Scientist: The target is Late endosomal/lysosomal adaptor and MAPK and MTOR activator 5 from Obtectomera, possibly just one domain. Its site spans a sheet and the neighbouring helices, and the binder is a 93-residue minibinder.

Target sequence: MEKDLDKVVDEIMATPQINGCIVADHQGLCLAAKGTAHVDSAGIIVALSEQACKIQPNLKPPTICLETDKKLCLVQRHGTITGAIFKLKP

Starting binder: NAAAALALSGLRIRFYPNYREIDAFMRLLSTRGADNPLFSEPYEPDPEANREYEAEDPELREEIKRRIRRLLARSPHQLAFAADDAEIRRLLQ

Folding the sequences together gives this model.
Amino acid sequence: MEKDLDKVVDEIMATPQINGCIVADHQGLCLAAKGTAHVDSAGIIVALSEQACKIQPNLKPPTICLETDKKLCLVQRHGTITGAIFKLKP
Amino acid sequence: NAAAALALSGLRIRFYPNYREIDAFMRLLSTRGADNPLFSEPYEPDPEANREYEAEDPELREEIKRRIRRLLARSPHQLAFAADDAEIRRLLQ
Repeated sequence: MEKDLDKVVDEIMATPQINGCIVADHQGLCLAAKGTAHVDSAGIIVALSEQACKIQPNLKPPTICLETDKKLCLVQRHGTITGAIFKLKP
Repeated sequence: NAAAALALSGLRIRFYPNYREIDAFMRLLSTRGADNPLFSEPYEPDPEANREYEAEDPELREEIKRRIRRLLARSPHQLAFAADDAEIRRLLQ
């Protein structure tokens, strides 16, 4: 189980311009974190996803995009997990 | 905290029904993590990826953005979303 998750996060980290990823459960427990993603961010990405779901609670949870001039952080909830990736802009 | 506030001032928050790169990640989690009960639900991306979200209640959307900014400002890890150190140093000169 943990080995399969590590393989998934390693595969994502091989993607160009992606320099971090994190997976958390609905309680804010970090299930995996790599690169620029800090394990302590698991709680915040879950909290962000909980707020975003309130925009249209009858629809699929929206993707949150946190954007600066050089960086993107993308957060998405699905079922009992929340994932986030960190990437550099081209 | 003044440094955190400065770093977050350039942050833009947008919502999408889907976004191609995170959809790929979530799909990979669903297919390769199938033995994990936390990932048992299949994930199907929206084909109109990267189109910005149209909210039924735009005032609620903007309030949710404000709540997200407050959460980020109080988190010790908000620096992952901040402007880089070079931009901060330039602004302080």

Colleague: All the structures are computer models, and the effects on binding are predicted from them rather than measured.

Scientist: What does tryptophan in place of the binder's Tyr53 do?

Colleague: It is predicted to be harmless, without helping. Either ring at this loop position rests against the target's Ile55 and Gln56, so the larger one finds no new partner. Neutral swaps are set aside, leaving the start as the running best.

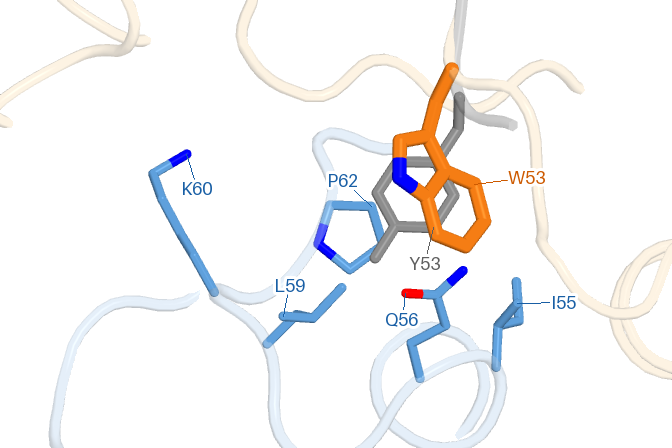
Tryptophan (orange) in place of Tyr53 (gray), with target residues including Ile55 and Gln56 in blue. In every panel, a dashed line is a polar contact in that particular model; some don't hold up in repeat predictions, and the text doesn't count them.

Scientist: And glutamine in place of Glu54, next door?

Colleague: The score is about level. The glutamate only grazes target Gln56 and glutamine has no lasting contact, so this charge seems unimportant.

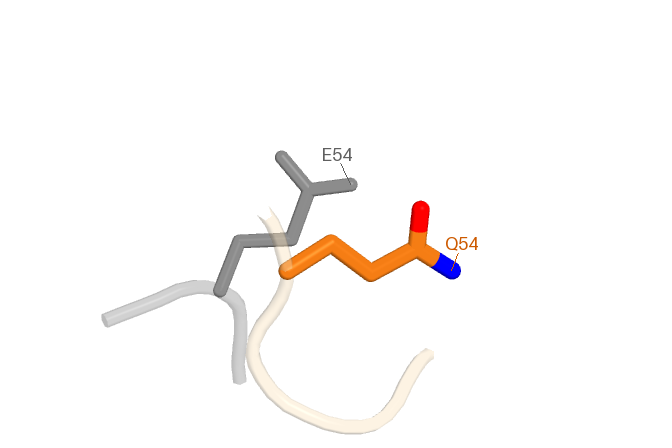
Glutamine in place of Glu54, with no target residue near enough to draw.

Scientist: What about isoleucine in place of Leu28, in helix 2?

Colleague: That is expected neither to help nor to hurt. Leucine touches the target's Val8 and Glu11, while isoleucine keeps only Val8. Binder Arg32 loses its salt bridge to that glutamate, though new polar contacts elsewhere may compensate.

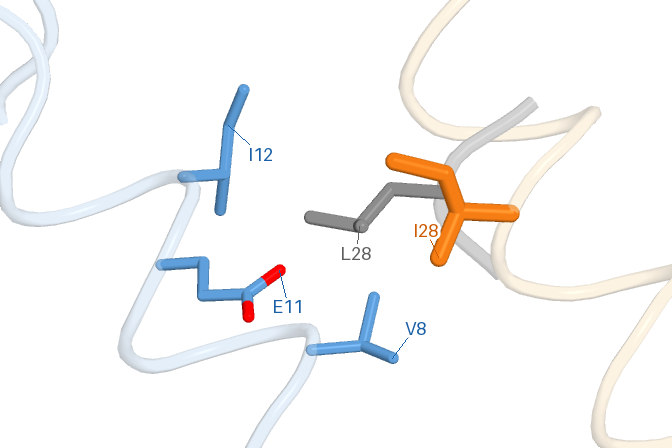
Isoleucine in place of Leu28, beside target Val8, Glu11 and Ile12.

Scientist: Serine in place of His77, in helix 4?

Colleague: Predicted binding hardly moves. Histidine lies against target Asp40 and hydrogen bonds to it, whereas the shorter serine has no stable partner. That bond apparently contributes little.

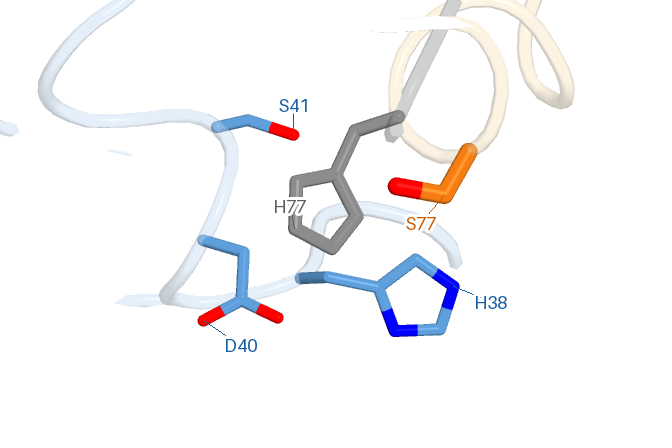
Serine in place of His77, near target His38, Asp40 and Ser41.

Scientist: And glycine in place of His77?

Colleague: It too is predicted to be harmless. The contact with target Asp40 disappears along with the whole side chain, suggesting that the interface does not depend on it.

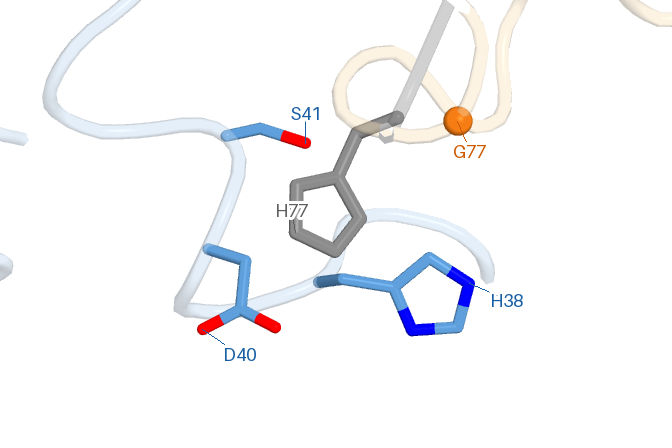
Glycine in place of His77, near target His38, Asp40 and Ser41.

Scientist: How does arginine in place of Leu28 fare?

Colleague: It ties with the running best. Arginine stays against target Val8 and forms a salt bridge with target Glu11. The pairing may only repay the cost of drawing both charges away from water.

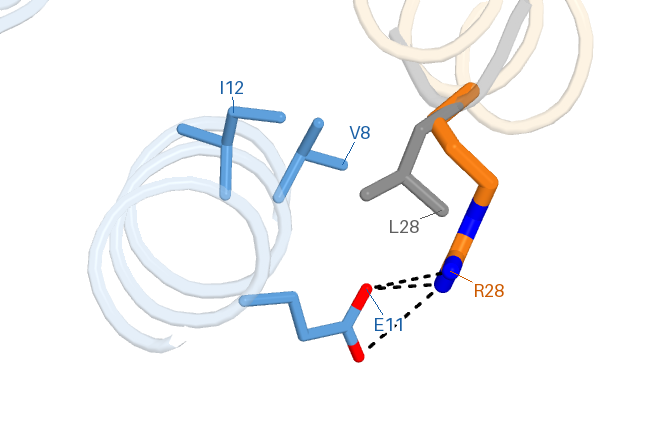
Arginine in place of Leu28, beside target Val8, Glu11 and Ile12.

Scientist: Serine in place of Ala83?

Colleague: No real change is predicted. This loop alanine just brushes target Thr68, and serine's hydroxyl finds nothing on the target to hold.

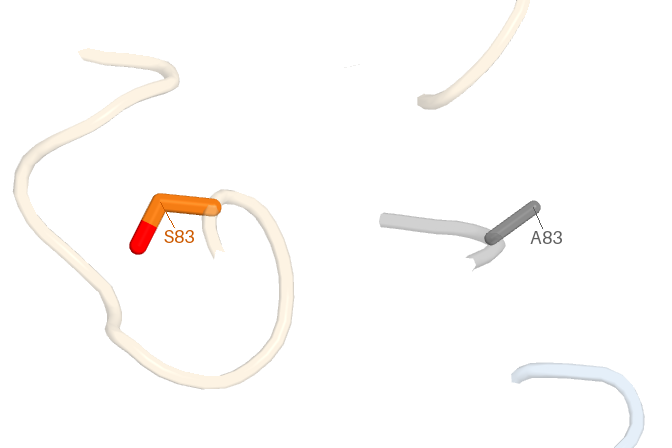
Serine in place of Ala83, with the old binder overlaid on the new pose.

Scientist: What happens with valine in place of Phe81, in helix 4?

Colleague: The mutant is about equal by the score. Valine retains the target's Cys73 and Phe86 but no longer reaches its Leu66. A smaller hydrophobic group seems sufficient here.

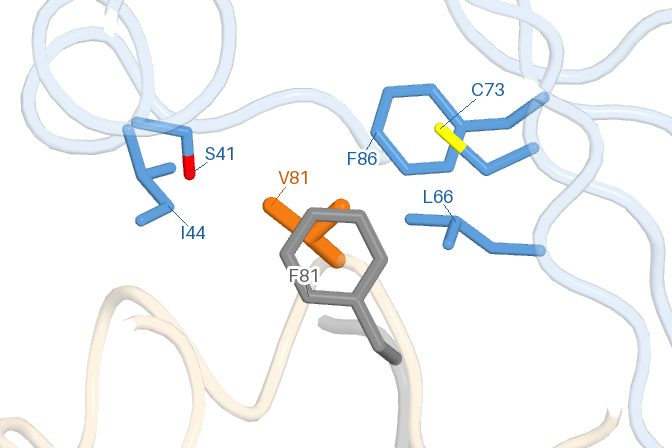
Valine in place of Phe81, old binder overlaid on the new pose, near target Leu66, Cys73 and Phe86.

Scientist: Asparagine in place of Pro42?

Colleague: It is predicted to be neutral. This loop position loses its backbone hydrogen bond to target His78. Meanwhile binder Asp23 picks up the target's Lys60 and Gln76, possibly offsetting the loss.

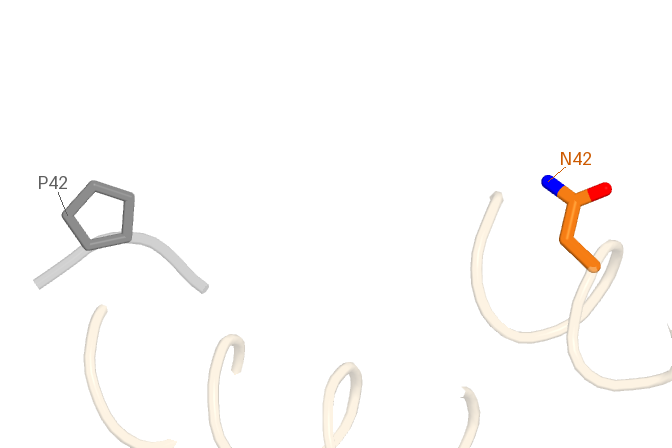
Asparagine in place of Pro42, with the old binder overlaid on the new pose.

Scientist: And isoleucine in place of Ala80, in helix 4?

Colleague: It is neither superior nor inferior by the score. Both residues meet target Phe86, and the added bulk engages nothing further.

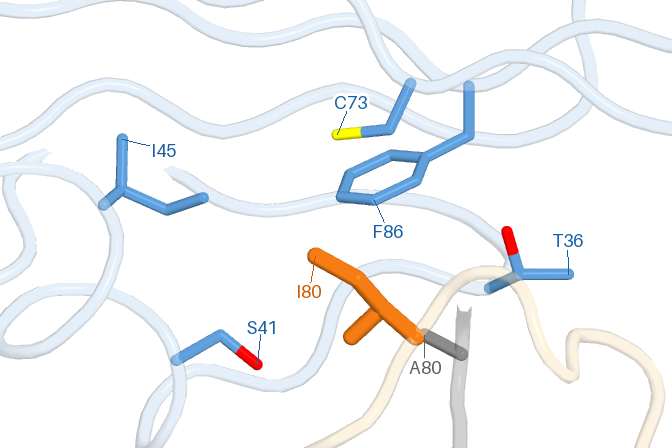
Isoleucine in place of Ala80, near target Ile45, Cys73 and Phe86.

Scientist: Alanine in place of Leu38?

Colleague: That is predicted to be harmless. The loop residue still touches target Ile81, but gives up target Leu31 and a backbone hydrogen bond to target Thr80. Those two contacts appear dispensable.

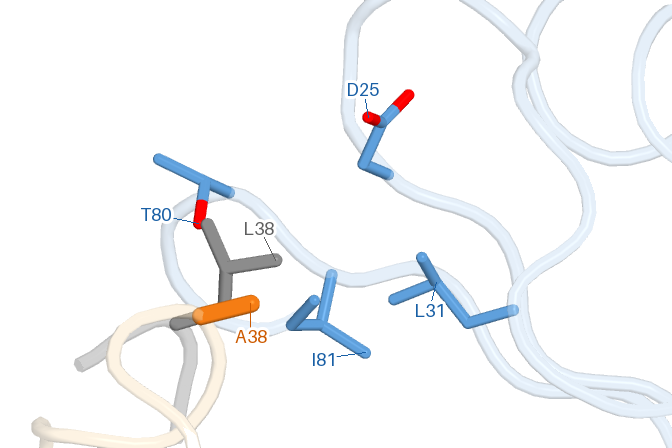
Alanine in place of Leu38, near target Leu31, Thr80 and Ile81.

Scientist: What about glycine in place of Asn18?

Colleague: This swap is predicted to boost binding, and the mutant becomes the running best. Both residues, in the loop after the binder's strand, only skim the target's Lys60 and Thr63, so direct contacts don't explain it. Elsewhere, binder Asp46 gains a salt bridge to target Lys60 and binder Tyr43 a hydrogen bond to target Gln76, though that bond also appears in neutral mutants. Glycine may let the loop turn with less strain.

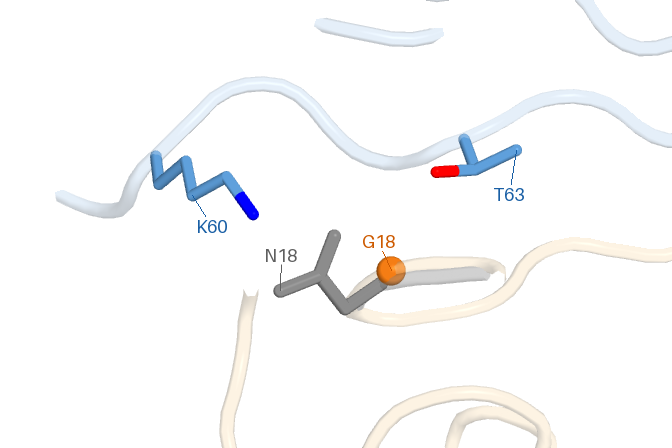
Glycine in place of Asn18, near target Lys60 and Thr63.

Scientist: With Gly18 kept, what does histidine in place of Arg14 do?

Colleague: Predicted binding stays about the same. This strand residue keeps its backbone hydrogen bond with target Cys65. Its salt bridge to target Glu67 becomes a hydrogen bond, and the ring leans on both residues, apparently an even trade.

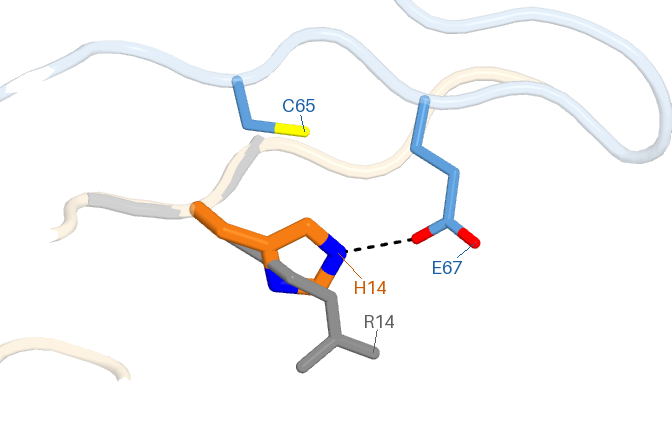
Histidine in place of Arg14, beside target Cys65 and Glu67.

Scientist: Arginine in place of Asp46?

Colleague: It scores level with the running best. Reversing this loop charge removes the salt bridge to target Lys60, but arginine lies along that lysine and hydrogen bonds to the backbone of target Pro61. The bridge looks replaceable.

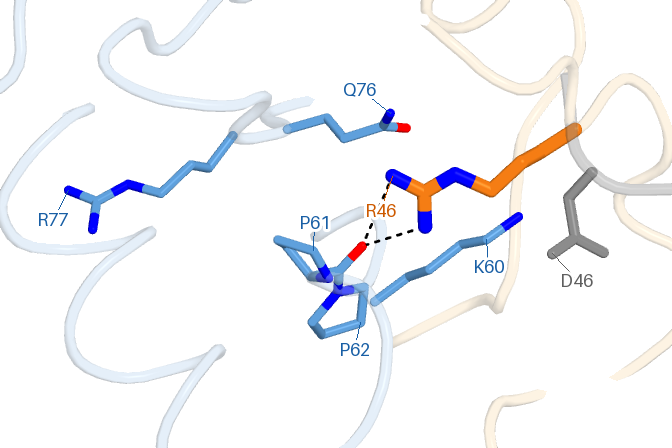
Arginine in place of Asp46, near target Lys60 and Pro61.

Scientist: And phenylalanine in place of Arg14?

Colleague: Neither help nor harm is expected. The salt bridge to target Glu67 goes, the ring covers that residue and target Cys65, and the backbone bond survives. As with histidine, strand pairing seems to matter more than charge.

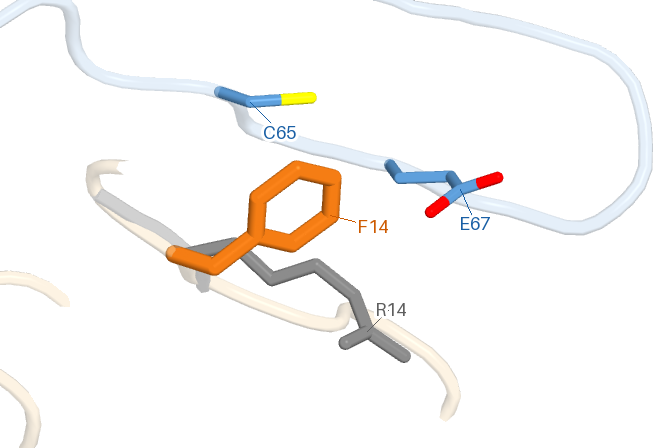
Phenylalanine in place of Arg14, beside target Cys65 and Glu67.

Scientist: Leucine in place of Gln78, in helix 4?

Colleague: The mutant is superior by the score and takes over as the running best. Glutamine has no persistent target contact, whereas leucine settles against the target's Ser41, Ile44 and Phe86. Binder Leu71 also gains contact with that isoleucine. A nonpolar side chain probably suits this largely greasy patch, shielding it from water without burying an amide.

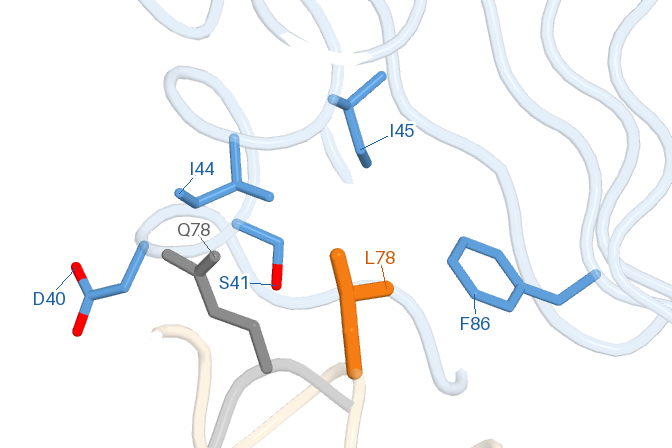
Leucine in place of Gln78, near target Ser41, Ile44 and Phe86.

Scientist: Carrying Gly18 and Leu78, how does lysine in place of Arg61 fare?

Colleague: It is predicted to make little difference. Lysine reaches from helix 3 to target Ile55, where arginine has no settled contact, but binder Ile64 loses touch with target Lys54. The changes may cancel.

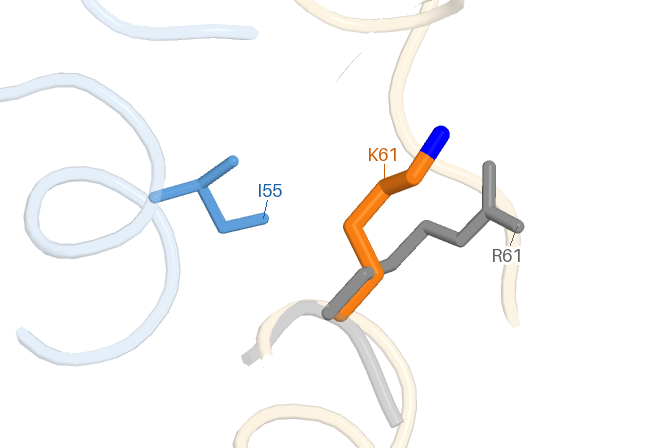
Lysine in place of Arg61, beside target Ile55.

Scientist: Glutamine in place of His77?

Colleague: The score is essentially unchanged. In this background histidine sits against target His38, and glutamine does likewise, which fits the tolerance of serine and glycine here.

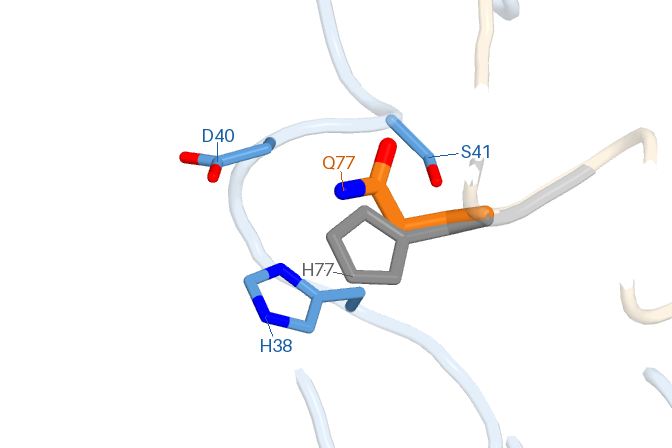
Glutamine in place of His77, near target His38, Asp40 and Ser41.

Scientist: What about proline in place of Ala86, in helix 5?

Colleague: It is predicted to be harmless, with no gain. Neither residue engages the target consistently. The bridge from binder Asp46 to target Lys60 drops out, again at no evident cost.

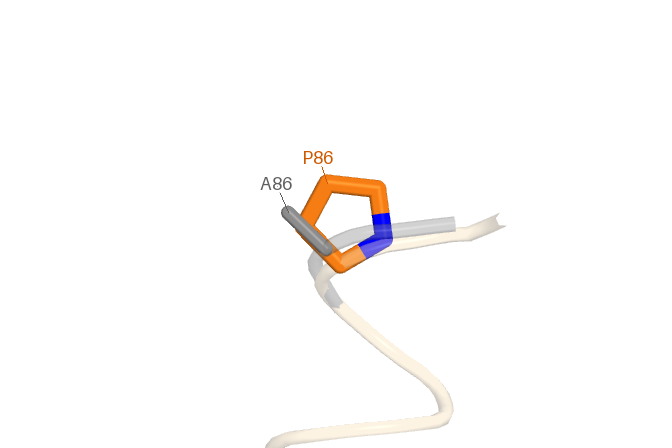
Proline in place of Ala86, with no target residue near enough to draw.

Scientist: Which design ranks highest overall?

Colleague: The one with glycine in place of Asn18 and leucine in place of Gln78. It is far superior to the start by the score, and its interface is modelled with confidence.

Final binder: NAAAALALSGLRIRFYPGYREIDAFMRLLSTRGADNPLFSEPYEPDPEANREYEAEDPELREEIKRRIRRLLARSPHLLAFAADDAEIRRLLQ

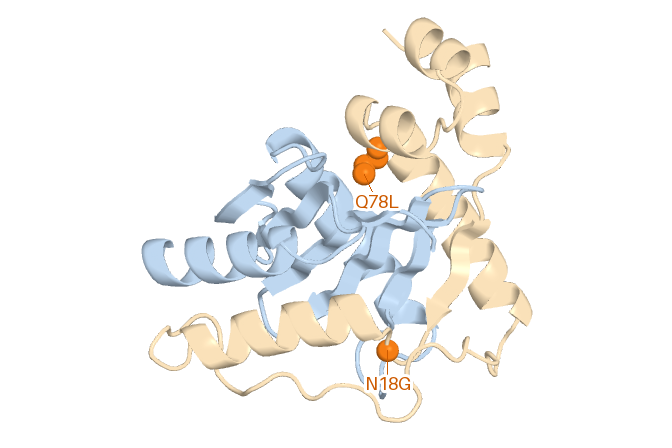
The final complex, with the target pale blue, the binder pale orange and the changed positions, Gly18 and Leu78, as orange spheres.

Scientist: So what does this target want from a binder?

Colleague: The predictions favor a paired strand flanked by hydrophobic side chains. Binder positions 12, 14 and 16 make backbone hydrogen bonds to the target's Glu67, Cys65 and Thr63, and position 14 accepts arginine, histidine or phenylalanine.

On one flank, the binder's Ile22, Phe25 and Leu29 cover nonpolar target residues including Val8, Val23 and Ile85, with salt bridges from binder Glu21 and Arg32 nearby. On the other, the binder's Phe15, Ile64, Ile68, Leu71 and Leu72 line the target helix bearing Leu48 and Ile55. These positions are not varied, so their importance is inferred from the models alone.

The clearest preferences are glycine at binder position 18 and leucine at 78, the latter facing the target's Ile44 and Phe86. The predictions argue against asparagine and glutamine, respectively, at those positions. Binder positions 28 and 77 are permissive, and 38 and 81 each tolerate a smaller nonpolar residue. No swap here is predicted to be harmful, but avoid counting on extra bulk at 53 or 80, or an added salt bridge at 28, since none is expected to help.